# Antibody swaps against Aphidomorpha late endosomal/lysosomal adaptor and MAPK and MTOR activator 5

Target, or one domain of it: MEQSVLDEVSQLQSEHNVVGVLVSDNRGLCIFSSGGVKSDVSGHITFIANHISKLDTNEPYPTIVLKSDNKSCLIKGCENSCVSVLYENKQ

Starting antibody Fv, with residues numbered sequentially along each chain (H: heavy, L: light): VH: EVQLVESGGGLVQPDGSLRLSCAVSGYSSSSFFEINWIRQTPGKGLEWVASVSNVGLKFYNPSVKGRITISRDGSKNTFYLQMNSLRAEDTAVYYCAKTSATGDKTSMDVWGQGTLVTVSS VL: DIQLTQSPSSLSASVGDRVTITCRASKSVSLNGDNFLNWYQQKPGRAPKLLIYAASNLQSGVPSRFSGSGSGTDFTLTISSLQPEDFATYYCQQTYSFPLTFGQGTKVEIK

Co-folded model of the target and the binder:
């Protein structure tokens, strides 16, 4: 996994209460999960990341943030994997 | 059969450093693999310290972040806990433990025997 | 941080007794029917041993007199007929959010 992605996850932990983390391969298979997440969504997350990468071919791995009232989900792709981090919003 | 053995504990001066090792043997699967460090004192009970996953993600208890670093020897099944700026409250028995997931559920299913760290002047 | 509070902190019981230990979480540790709560047994001088994972699933090799139940914030470990080898300290643990946390423990002693 790329160091820049590892650093981004580390930064999130310093700023937020992390609920869960999910890592999928480029086929959407879950290769790691921890915390309050379910691995059966890894294919959906990979699908989202793959389609959003087409917005700008010069930026193939954008950071995607899905926000709800109480929680947010950061999705970050890299060459062979996709990381998702569920965290609680700051109040 | 997976077995974990901690080593590297001992007596250390305040503000000193110590590196703990967790040697993992008998490993036969790489699906979901995470090594945790947990410490235990009579006053605080069990406290989760840090974790590192098979994909390199690291997690730390806020109480120890900045002083303690978890790492893995990439060519071996050995995991390290580097402890710096040690304080009296870091005195504890330190365990390493392996998570194993059945589905989306994580538990610490295999533990080592523990290694004692004593911080005193 | 999710705090786990166990009740009682200690108890005395006889062989054959039914023992119930509760664990209350400061926030829900459940998601879509899955419970991120484990139970461990620890004997003096030994590492903790996993008994129950995901609130109610018996770990392989653990006797069937142990059972777990609950959801959300309230969880229970039950020993249906206490045996001599069950005198130990019992801990709950949540794995729903970081930092991972343990209850303060419940010591079960011979009366």
């Amino acid at each position: 996994m790329e160091q820049s992605v590892l650093d981004e996850v580390s930064q999130l932990q310093s700023e937020h209460n992390v609920v869960g983390v999910l890592v999928s391969d480029n086929r959407g298979l879950c290769i790691f999960s921890s915390g309050g997440v379910k691995s059966d969504v890894s294919g959906h997350i990979t699908f989202i990341a793959n389609h959003i990468s087409k917005l700008d071919t010069n930026e193939p791995y954008p950071t995607i943030v899905l926000k709800s009232d109480n929680k947010s989900c950061l999705i970050k792709g890299c060459e062979n994997s996709c990381v998702s981090v569920l965290y609680e919003n700051k109040q | 059969e997976v077995q974990l053995v901690e080593s590297g504990g001992g007596l250390v001066q305040p503000d000193g450093s110590l590196r703990l090792s967790c040697a993992v043997s008998g490993y036969s699967s790489s699906s979901f693999f995470e090594i945790n460090w947990i410490r235990q004192t009579p006053g605080k009970g069990l406290e989760w310290v840090a974790s590192v996953s098979n994909v390199g993600l690291k997690f730390y208890n806020p109480s120890v972040k900045g002083r303690i670093t978890i790492s893995r020897d990439g060519s071996k099944n050995t995991f390290y806990l580097q402890m710096n700026s040690l304080r009296a409250e870091d005195t504890a028995v330190y365990y390493c433990a392996k998570t194993s997931a059945t589905g989306d559920k994580t538990s610490m299913d295999v533990w080592g025997q523990g290694t004692l760290v004593t911080v005193s002047s | 941080d999710i705090q786990l509070t166990q009740s009682p902190s200690s108890l005395s019981a006889s062989v054959g007794d039914r023992v119930t230990i509760t664990c209350r979480a400061s926030k829900s540790v459940s998601l879509n029917g899955d419970n991120f709560l484990n139970w461990y047994q620890q004997k003096p001088g030994r590492a903790p041993k996993l008994l129950i994972y995901a609130a109610s699933n018996l770990q392989s090799g653990v006797p069937s007199r142990f059972s777990g139940s609950g959801s959300g914030t309230d969880f229970t470990l039950t020993i249906s007929s206490l045996q001599p080898e069950d005198f130990a300290t019992y801990y709950c643990q949540q794995t729903y959010s970081f930092p991972l946390t343990f209850g303060q423990g419940t010591k079960v002693e011979i009366k």

Every structure and every binding outcome on this page was computed; nothing was measured.

## 1. H:F59Y + L:T95N

The affinity conferred by H:F59Y + L:T95N was predicted to trail that of the best design so far, here the starting design. H:F59, in CDR-H2, had packed on the target's Q13, V21 and F32. Y59 kept the first two but lost F32, and the backbone of neighboring H:K58 lost its H-bond to Q13. In CDR-L3, L:T95 had only grazed G35 and G36, and N95 did the same. The added hydroxyl of tyrosine may have suited this largely hydrophobic patch less well, though the two swaps were not separated.

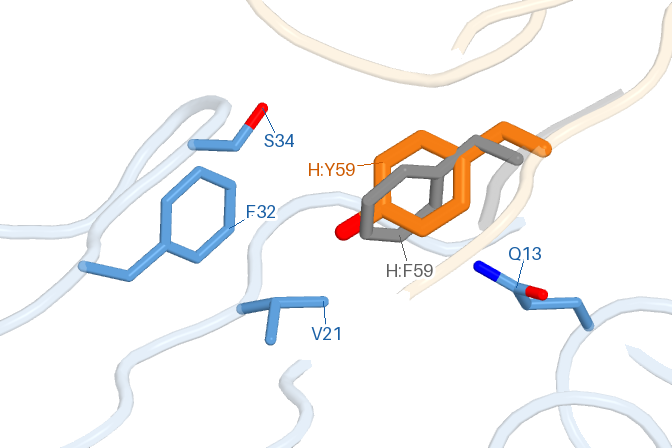
With the old side chain in gray, the new one in orange and the target in blue, H:F59Y is shown near Q13, V21, F32 and S34. Only one of the repeated predictions is pictured each time, with dashes for its possible hydrogen bonds; the text goes by what most predictions agree on, which may be fewer bonds.

## 2. H:V55M + H:G56P

The mutant carrying H:V55M + H:G56P was predicted to bind the target with about the same tightness, so the starting design stayed in place. H:V55, in CDR-H2, had packed on the target's M1, I31 and F32; M55 kept M1 and F32 but exchanged I31 for V23. Next to it, P56 packed on L6, which G56 had only grazed. Elsewhere, H:F59 lost F32 and H:D104 lost K38. Methionine replaced one hydrophobic side chain with another, so gains and losses may have roughly cancelled.

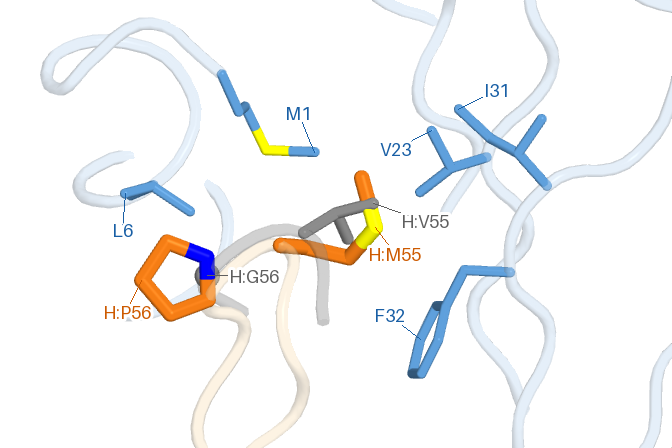
H:V55M + H:G56P is shown with the target's M1, L6, V23, I31 and F32.

## 3. H:F59Y + H:T106L + L:F36M

Benchmarked against the best design so far, the H:F59Y + H:T106L + L:F36M mutant was predicted to rank far lower for binding. Before the swaps, H:F59 packed on the target's Q13, V21 and F32, H:T106 in CDR-H3 brushed S33, and L:F36 in CDR-L1 packed on G35 and G36. The model could not place the mutant reliably, so its new contacts are unknown. Losing the aromatic ring at L:36 may have hurt, but three swaps came together. The starting design remained the best.

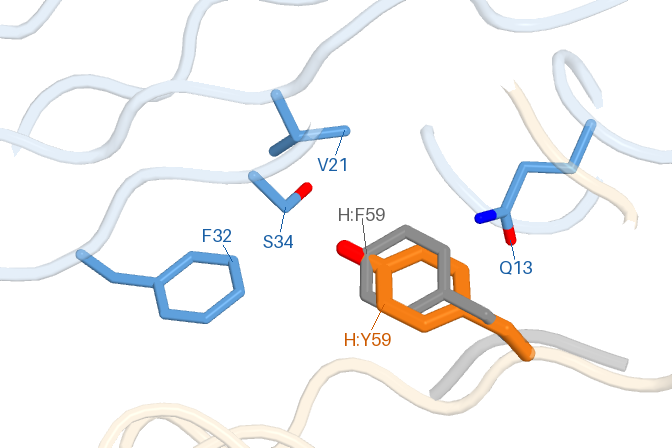
H:F59Y is shown with the target's Q13, V21, F32 and S34.

## 4. H:F32Y + L:Y96V

If the predictions for H:F32Y + L:Y96V had to be summed up in a word, it would be "worse". H:F32, in CDR-H1, had no steady contact with the target, whereas Y32 packed on I31 and F32. The losses were in CDR-L3. L:Y96 had packed on V19 and G36, H-bonded to K71 and paired backbone to backbone with G36; V96 merely grazed V19, G35 and G36. L:S97 also lost V19. Valine has neither ring nor hydroxyl, so it probably could not replace tyrosine's contacts. Neither swap was kept.

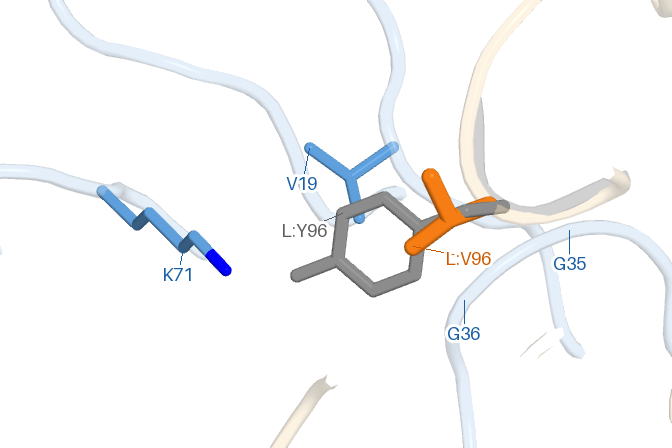
L:Y96V is shown with the target's V19, G35, G36 and K71.

## 5. H:V55L + H:F59D + L:S97L

H:V55L + H:F59D + L:S97L was likely a setback, according to the predictions, and the starting design was retained. In CDR-H2, L55 kept the target's M1 and F32 and exchanged I31 for V23, while D59 held only Q13, losing V21 and F32. In CDR-L3, L97 kept V19 and added N17 and E88. L:D34 gained packing on K38 and L:F98 on S34, but L:L31 lost V37. A charged aspartate probably fits poorly beside V21 and F32, though the trial did not isolate it.

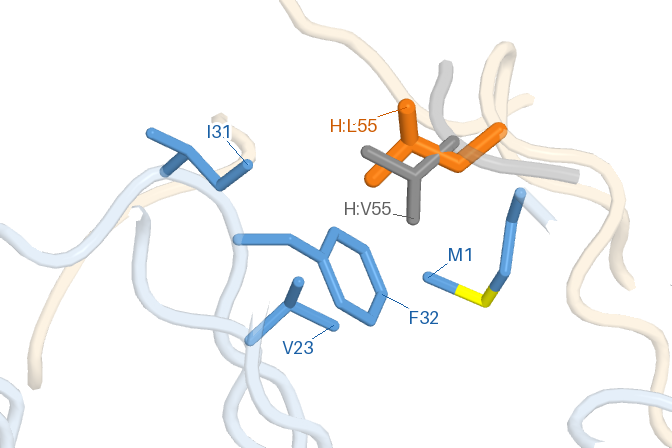
H:V55L is shown with the target's M1, V23, I31 and F32.

## 6. H:S53T + H:D104E

The affinity conferred by H:S53T + H:D104E was predicted to trail that of the best design so far, still the starting one. In CDR-H2, S53 and T53 both packed on the target's F32. In CDR-H3, D104 had packed on K38 and H-bonded to both the side chain and backbone of S39, despite the like charge of nearby D40. E104 only skimmed S33 and S39. H:V55 also lost I31 and F32, and H:L57 lost F32. Glutamate has the same charge but a longer side chain, which may have disturbed the S39 contacts.

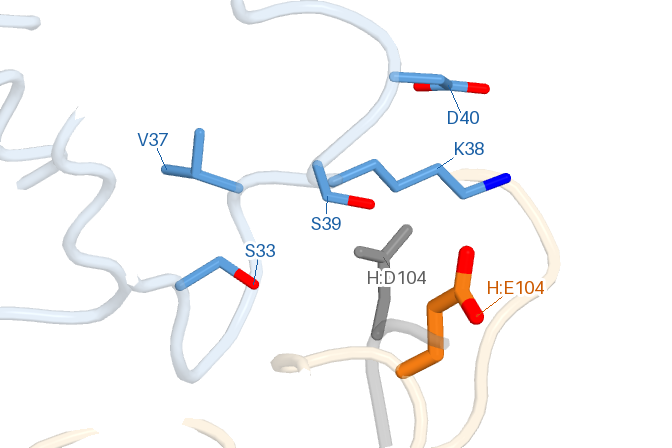
H:D104E is shown with the target's S33, V37, K38, S39 and D40.

## 7. H:F59Y + L:T95E

The mutant carrying H:F59Y + L:T95E was predicted to bind the target far more loosely, leaving the starting design as the best. H:F59 had packed on the target's Q13, V21 and F32, while L:T95 had only light contact with G35 and G36. No trustworthy placement emerged for the mutant, so its contacts cannot explain the drop or divide it between the swaps.

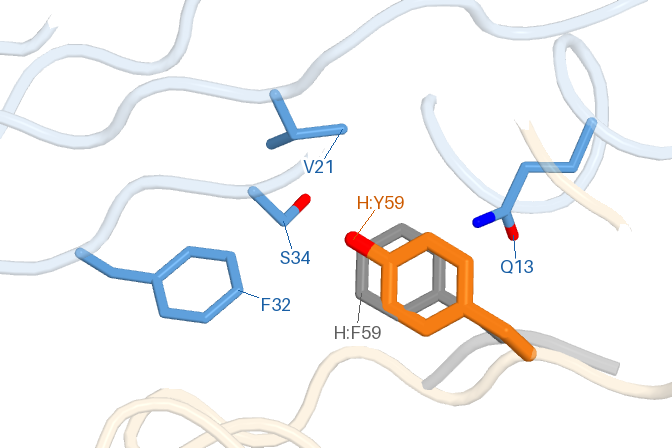
H:F59Y is shown with the target's Q13, V21, F32 and S34.

## 8. H:F32V + H:S53P + L:Y96E

Benchmarked against the best design so far, the H:F32V + H:S53P + L:Y96E mutant was predicted to rank far lower for binding. H:F32 had no steady target contact to lose. H:S53 had packed on the target's F32, and L:Y96 had packed on V19 and G36, H-bonded to K71 and paired with the backbone of G36. The mutant's pose was too uncertain to read. Glutamate lacks tyrosine's aromatic ring, which may have contributed, but the swaps were not separated. The starting design stayed.

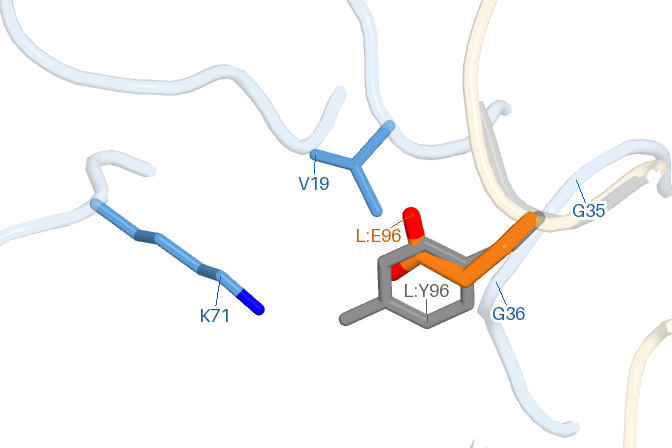
L:Y96E, laid onto the earlier design's pose, is shown with the target's V19, G35, G36 and K71.

## 9. H:S53I + H:K58N + H:F59I

Summed up in a word, the predictions for H:S53I + H:K58N + H:F59I were "worse", and the starting design was kept. All three swaps were in CDR-H2. I53 still packed on the target's F32, and N58 kept the backbone H-bond to Q13. I59, however, barely met Q13 and V21 and lost F32. Nearby, H:V55 lost I31 and F32, and H:L57 lost F32. Isoleucine is hydrophobic but has no aromatic ring, so it may not have filled F59's place.

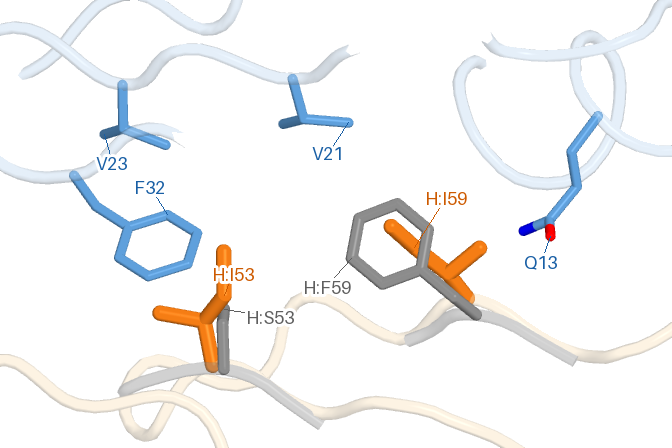
H:F59I + H:S53I is shown with the target's Q13, V21, V23 and F32.

## 10. H:N54Q + L:F36Y + L:F98Y

H:N54Q + L:F36Y + L:F98Y was likely an improvement, according to the predictions, and all three swaps were carried forward. In CDR-H2, N54 had grazed the target's I31 and F32; the side chain of Q54 H-bonded to the backbone of I31. Y36 kept F36's packing on G35 and G36 and added an H-bond to the backbone of V37. Y98 kept its packing and backbone pairing with V18 and added an H-bond to S34. The backbone of H:Y60 gained an H-bond to Q13, while H:V55 lost I31 and H:F59 lost F32. The added polar contacts probably helped as a group.

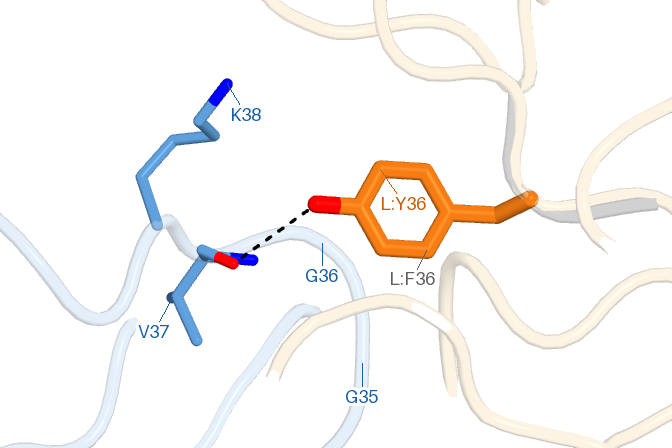
L:F36Y is shown with the target's G35, G36, V37 and K38.

## 11. H:K105Y + L:L100F

The affinity conferred by H:K105Y + L:L100F was predicted to exceed that of the best design so far, and both swaps joined the previous three. Neither original residue had a steady target contact. In CDR-H3, Y105 H-bonded to the target's K38; in CDR-L3, F100 packed on G35. H:E34 gained an H-bond to S34, and H:F59 gained V9 and V18. Against that, H:V55 lost F32, and L:L31 lost V37 and K38. Replacing lysine also removed a positive charge near K38, which may have helped.

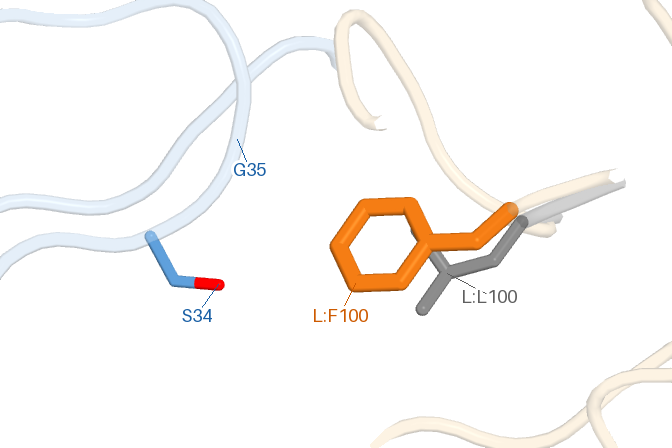
L:L100F is shown with the target's S34 and G35.

## 12. H:Q54N + L:Y98F

The mutant carrying H:Q54N + L:Y98F was predicted to bind the target more tightly. It became the best design so far, with both positions back to their starting residues and L:F36Y, H:K105Y and L:L100F retained. Q54 no longer had a steady contact in this background, but the side chain of N54 H-bonded to the backbone of the target's I31. F98 kept its V18 contacts and packed on S34 in place of the H-bond. H:F33 gained I31 and F32, and H:V55 gained I31; H:F32 lost I31, and H:F59 lost V9 and V18. Asparagine's shorter side chain may have suited this setting better.

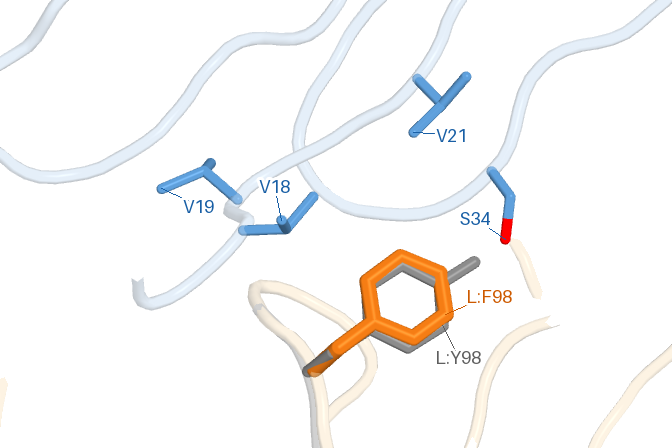
L:Y98F is shown with the target's V18, V19, V21 and S34.

## 13. H:N54D + L:S97D

Benchmarked against the best design so far, the H:N54D + L:S97D mutant was predicted to rank far lower for binding, and neither swap was kept. D54 lost the H-bond to the backbone of the target's I31. D97 still packed on V19 but brought a negative charge close to E88. H:F33 lost I31 and F32, and H:V55 lost I31, while H:F32 gained I31. Repulsion between D97 and E88 probably contributed, though its share is unknown.

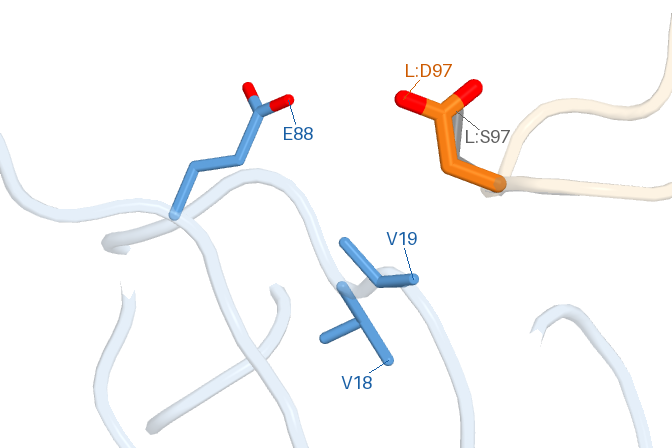
L:S97D is shown with the target's V18, V19 and E88.

## 14. H:G103S + H:D104E

In a word, the predictions for H:G103S + H:D104E were "neutral", and the best design so far was unchanged. Both swaps were in CDR-H3. G103 had touched the target's S33 lightly; S103 had no steady contact. D104 had packed on K38 and S39 and H-bonded to the side chain and backbone of S39, whereas E104 formed a salt bridge with K38. H:Y105 lost its H-bond to K38. The new salt bridge may have offset the lost H-bonds.

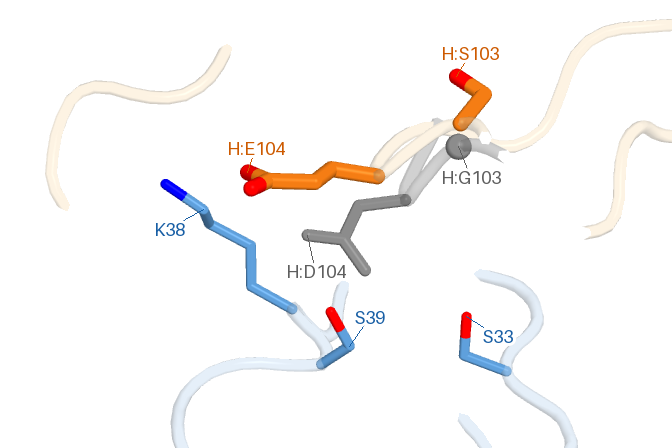
H:D104E + H:G103S is shown with the target's S33, K38 and S39.

## 15. H:F59Y + L:Y96W

H:F59Y + L:Y96W was likely a major setback, according to the predictions, so the best design so far stood. Y59 kept the target's Q13 and V21 but lost F32. W96 kept Y96's packing on V19 and backbone pairing with G36, and added packing on G36. The one lost contact does not account for so large a drop, and the swaps were not tested apart.

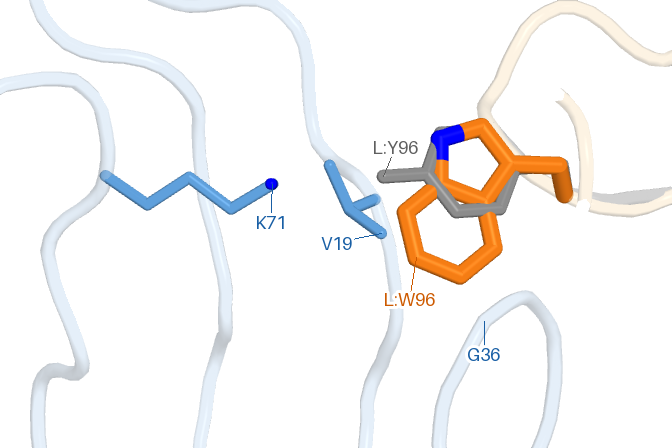
L:Y96W is shown with the target's V19, G36 and K71.

## 16. H:V55I + L:Y36W + L:S97L

The affinity conferred by H:V55I + L:Y36W + L:S97L was predicted to be about equal to that of the best design so far, which was kept. I55 held the target's F32 and gained V23 but lost M1 and I31. The side chain of W36 H-bonded to the backbone of G35 and packed on G35, G36, V37 and K38. L97 kept V19 and added N17 and E88. H:N54 lost its H-bond to I31, and H:L57 lost M1. The broader light-chain packing may have offset the heavy-chain losses.

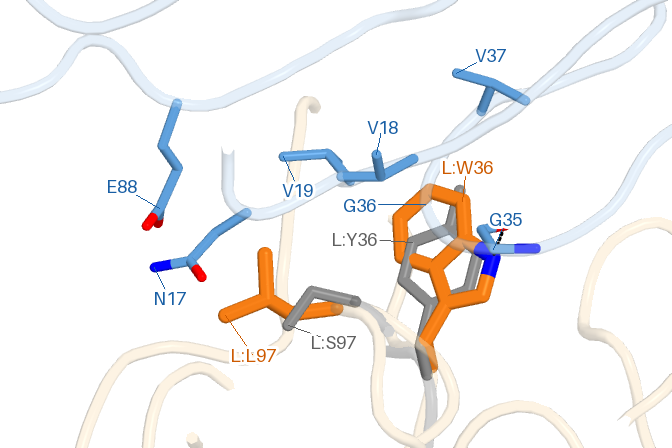
L:Y36W + L:S97L is shown with the target's N17, V18, V19, G35, G36, V37 and E88.

## Final design

The overall best was the mutant from trial 12: the starting design plus L:F36Y, H:K105Y and L:L100F. It was predicted to bind far better than the start.

Final sequence: VH: EVQLVESGGGLVQPDGSLRLSCAVSGYSSSSFFEINWIRQTPGKGLEWVASVSNVGLKFYNPSVKGRITISRDGSKNTFYLQMNSLRAEDTAVYYCAKTSATGDYTSMDVWGQGTLVTVSS VL: DIQLTQSPSSLSASVGDRVTITCRASKSVSLNGDNYLNWYQQKPGRAPKLLIYAASNLQSGVPSRFSGSGSGTDFTLTISSLQPEDFATYYCQQTYSFPFTFGQGTKVEIK

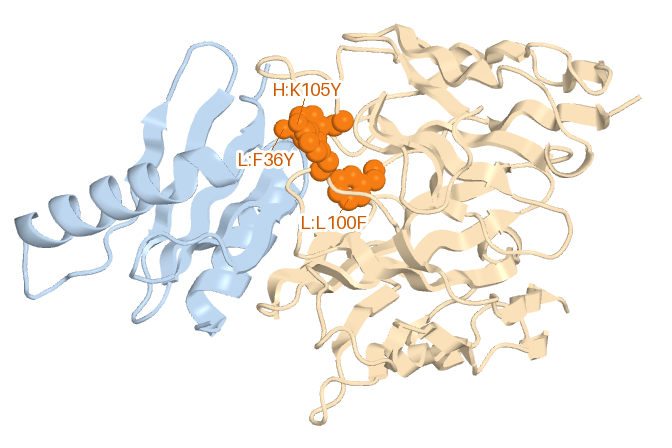
The whole final complex has the target in pale blue, the binder in pale orange and the side chains that differ from the start as orange spheres.

## What this target wants from a binder

The predictions favor a hydrophobic CDR-H2 against the target's M1, L6, V9, I31 and F32. Phenylalanine looks best at H:59: tyrosine, aspartate and isoleucine all appeared in weaker mutants, though always with other swaps. H:55 seems to tolerate aliphatic variety, since methionine and isoleucine appeared in neutral mutants. H:53 is best left as serine, as no mutant that changed it held level. At H:54, asparagine is favored for its side-chain H-bond to the backbone of I31; aspartate lost that bond.

Around K38 and S39, the predictions favor an acidic residue at H:104 and tyrosine at H:105. Aspartate is the safer choice at H:104, since glutamate came out once worse and once neutral.

On the light chain, aromatic residues suit the stretch from V18 to G36: tyrosine at L:36 and L:96, and phenylalanine at L:98 and L:100. Tryptophan at L:36 appeared in a neutral mutant, but valine, glutamate and tryptophan at L:96 all came with losses. L:K27 and L:D34, never varied, form salt bridges with E88 and K38 and are worth keeping.

The main things to avoid are a charged residue at H:59, loss of the tyrosine at L:96 and, more tentatively, a negative charge at L:97 beside E88.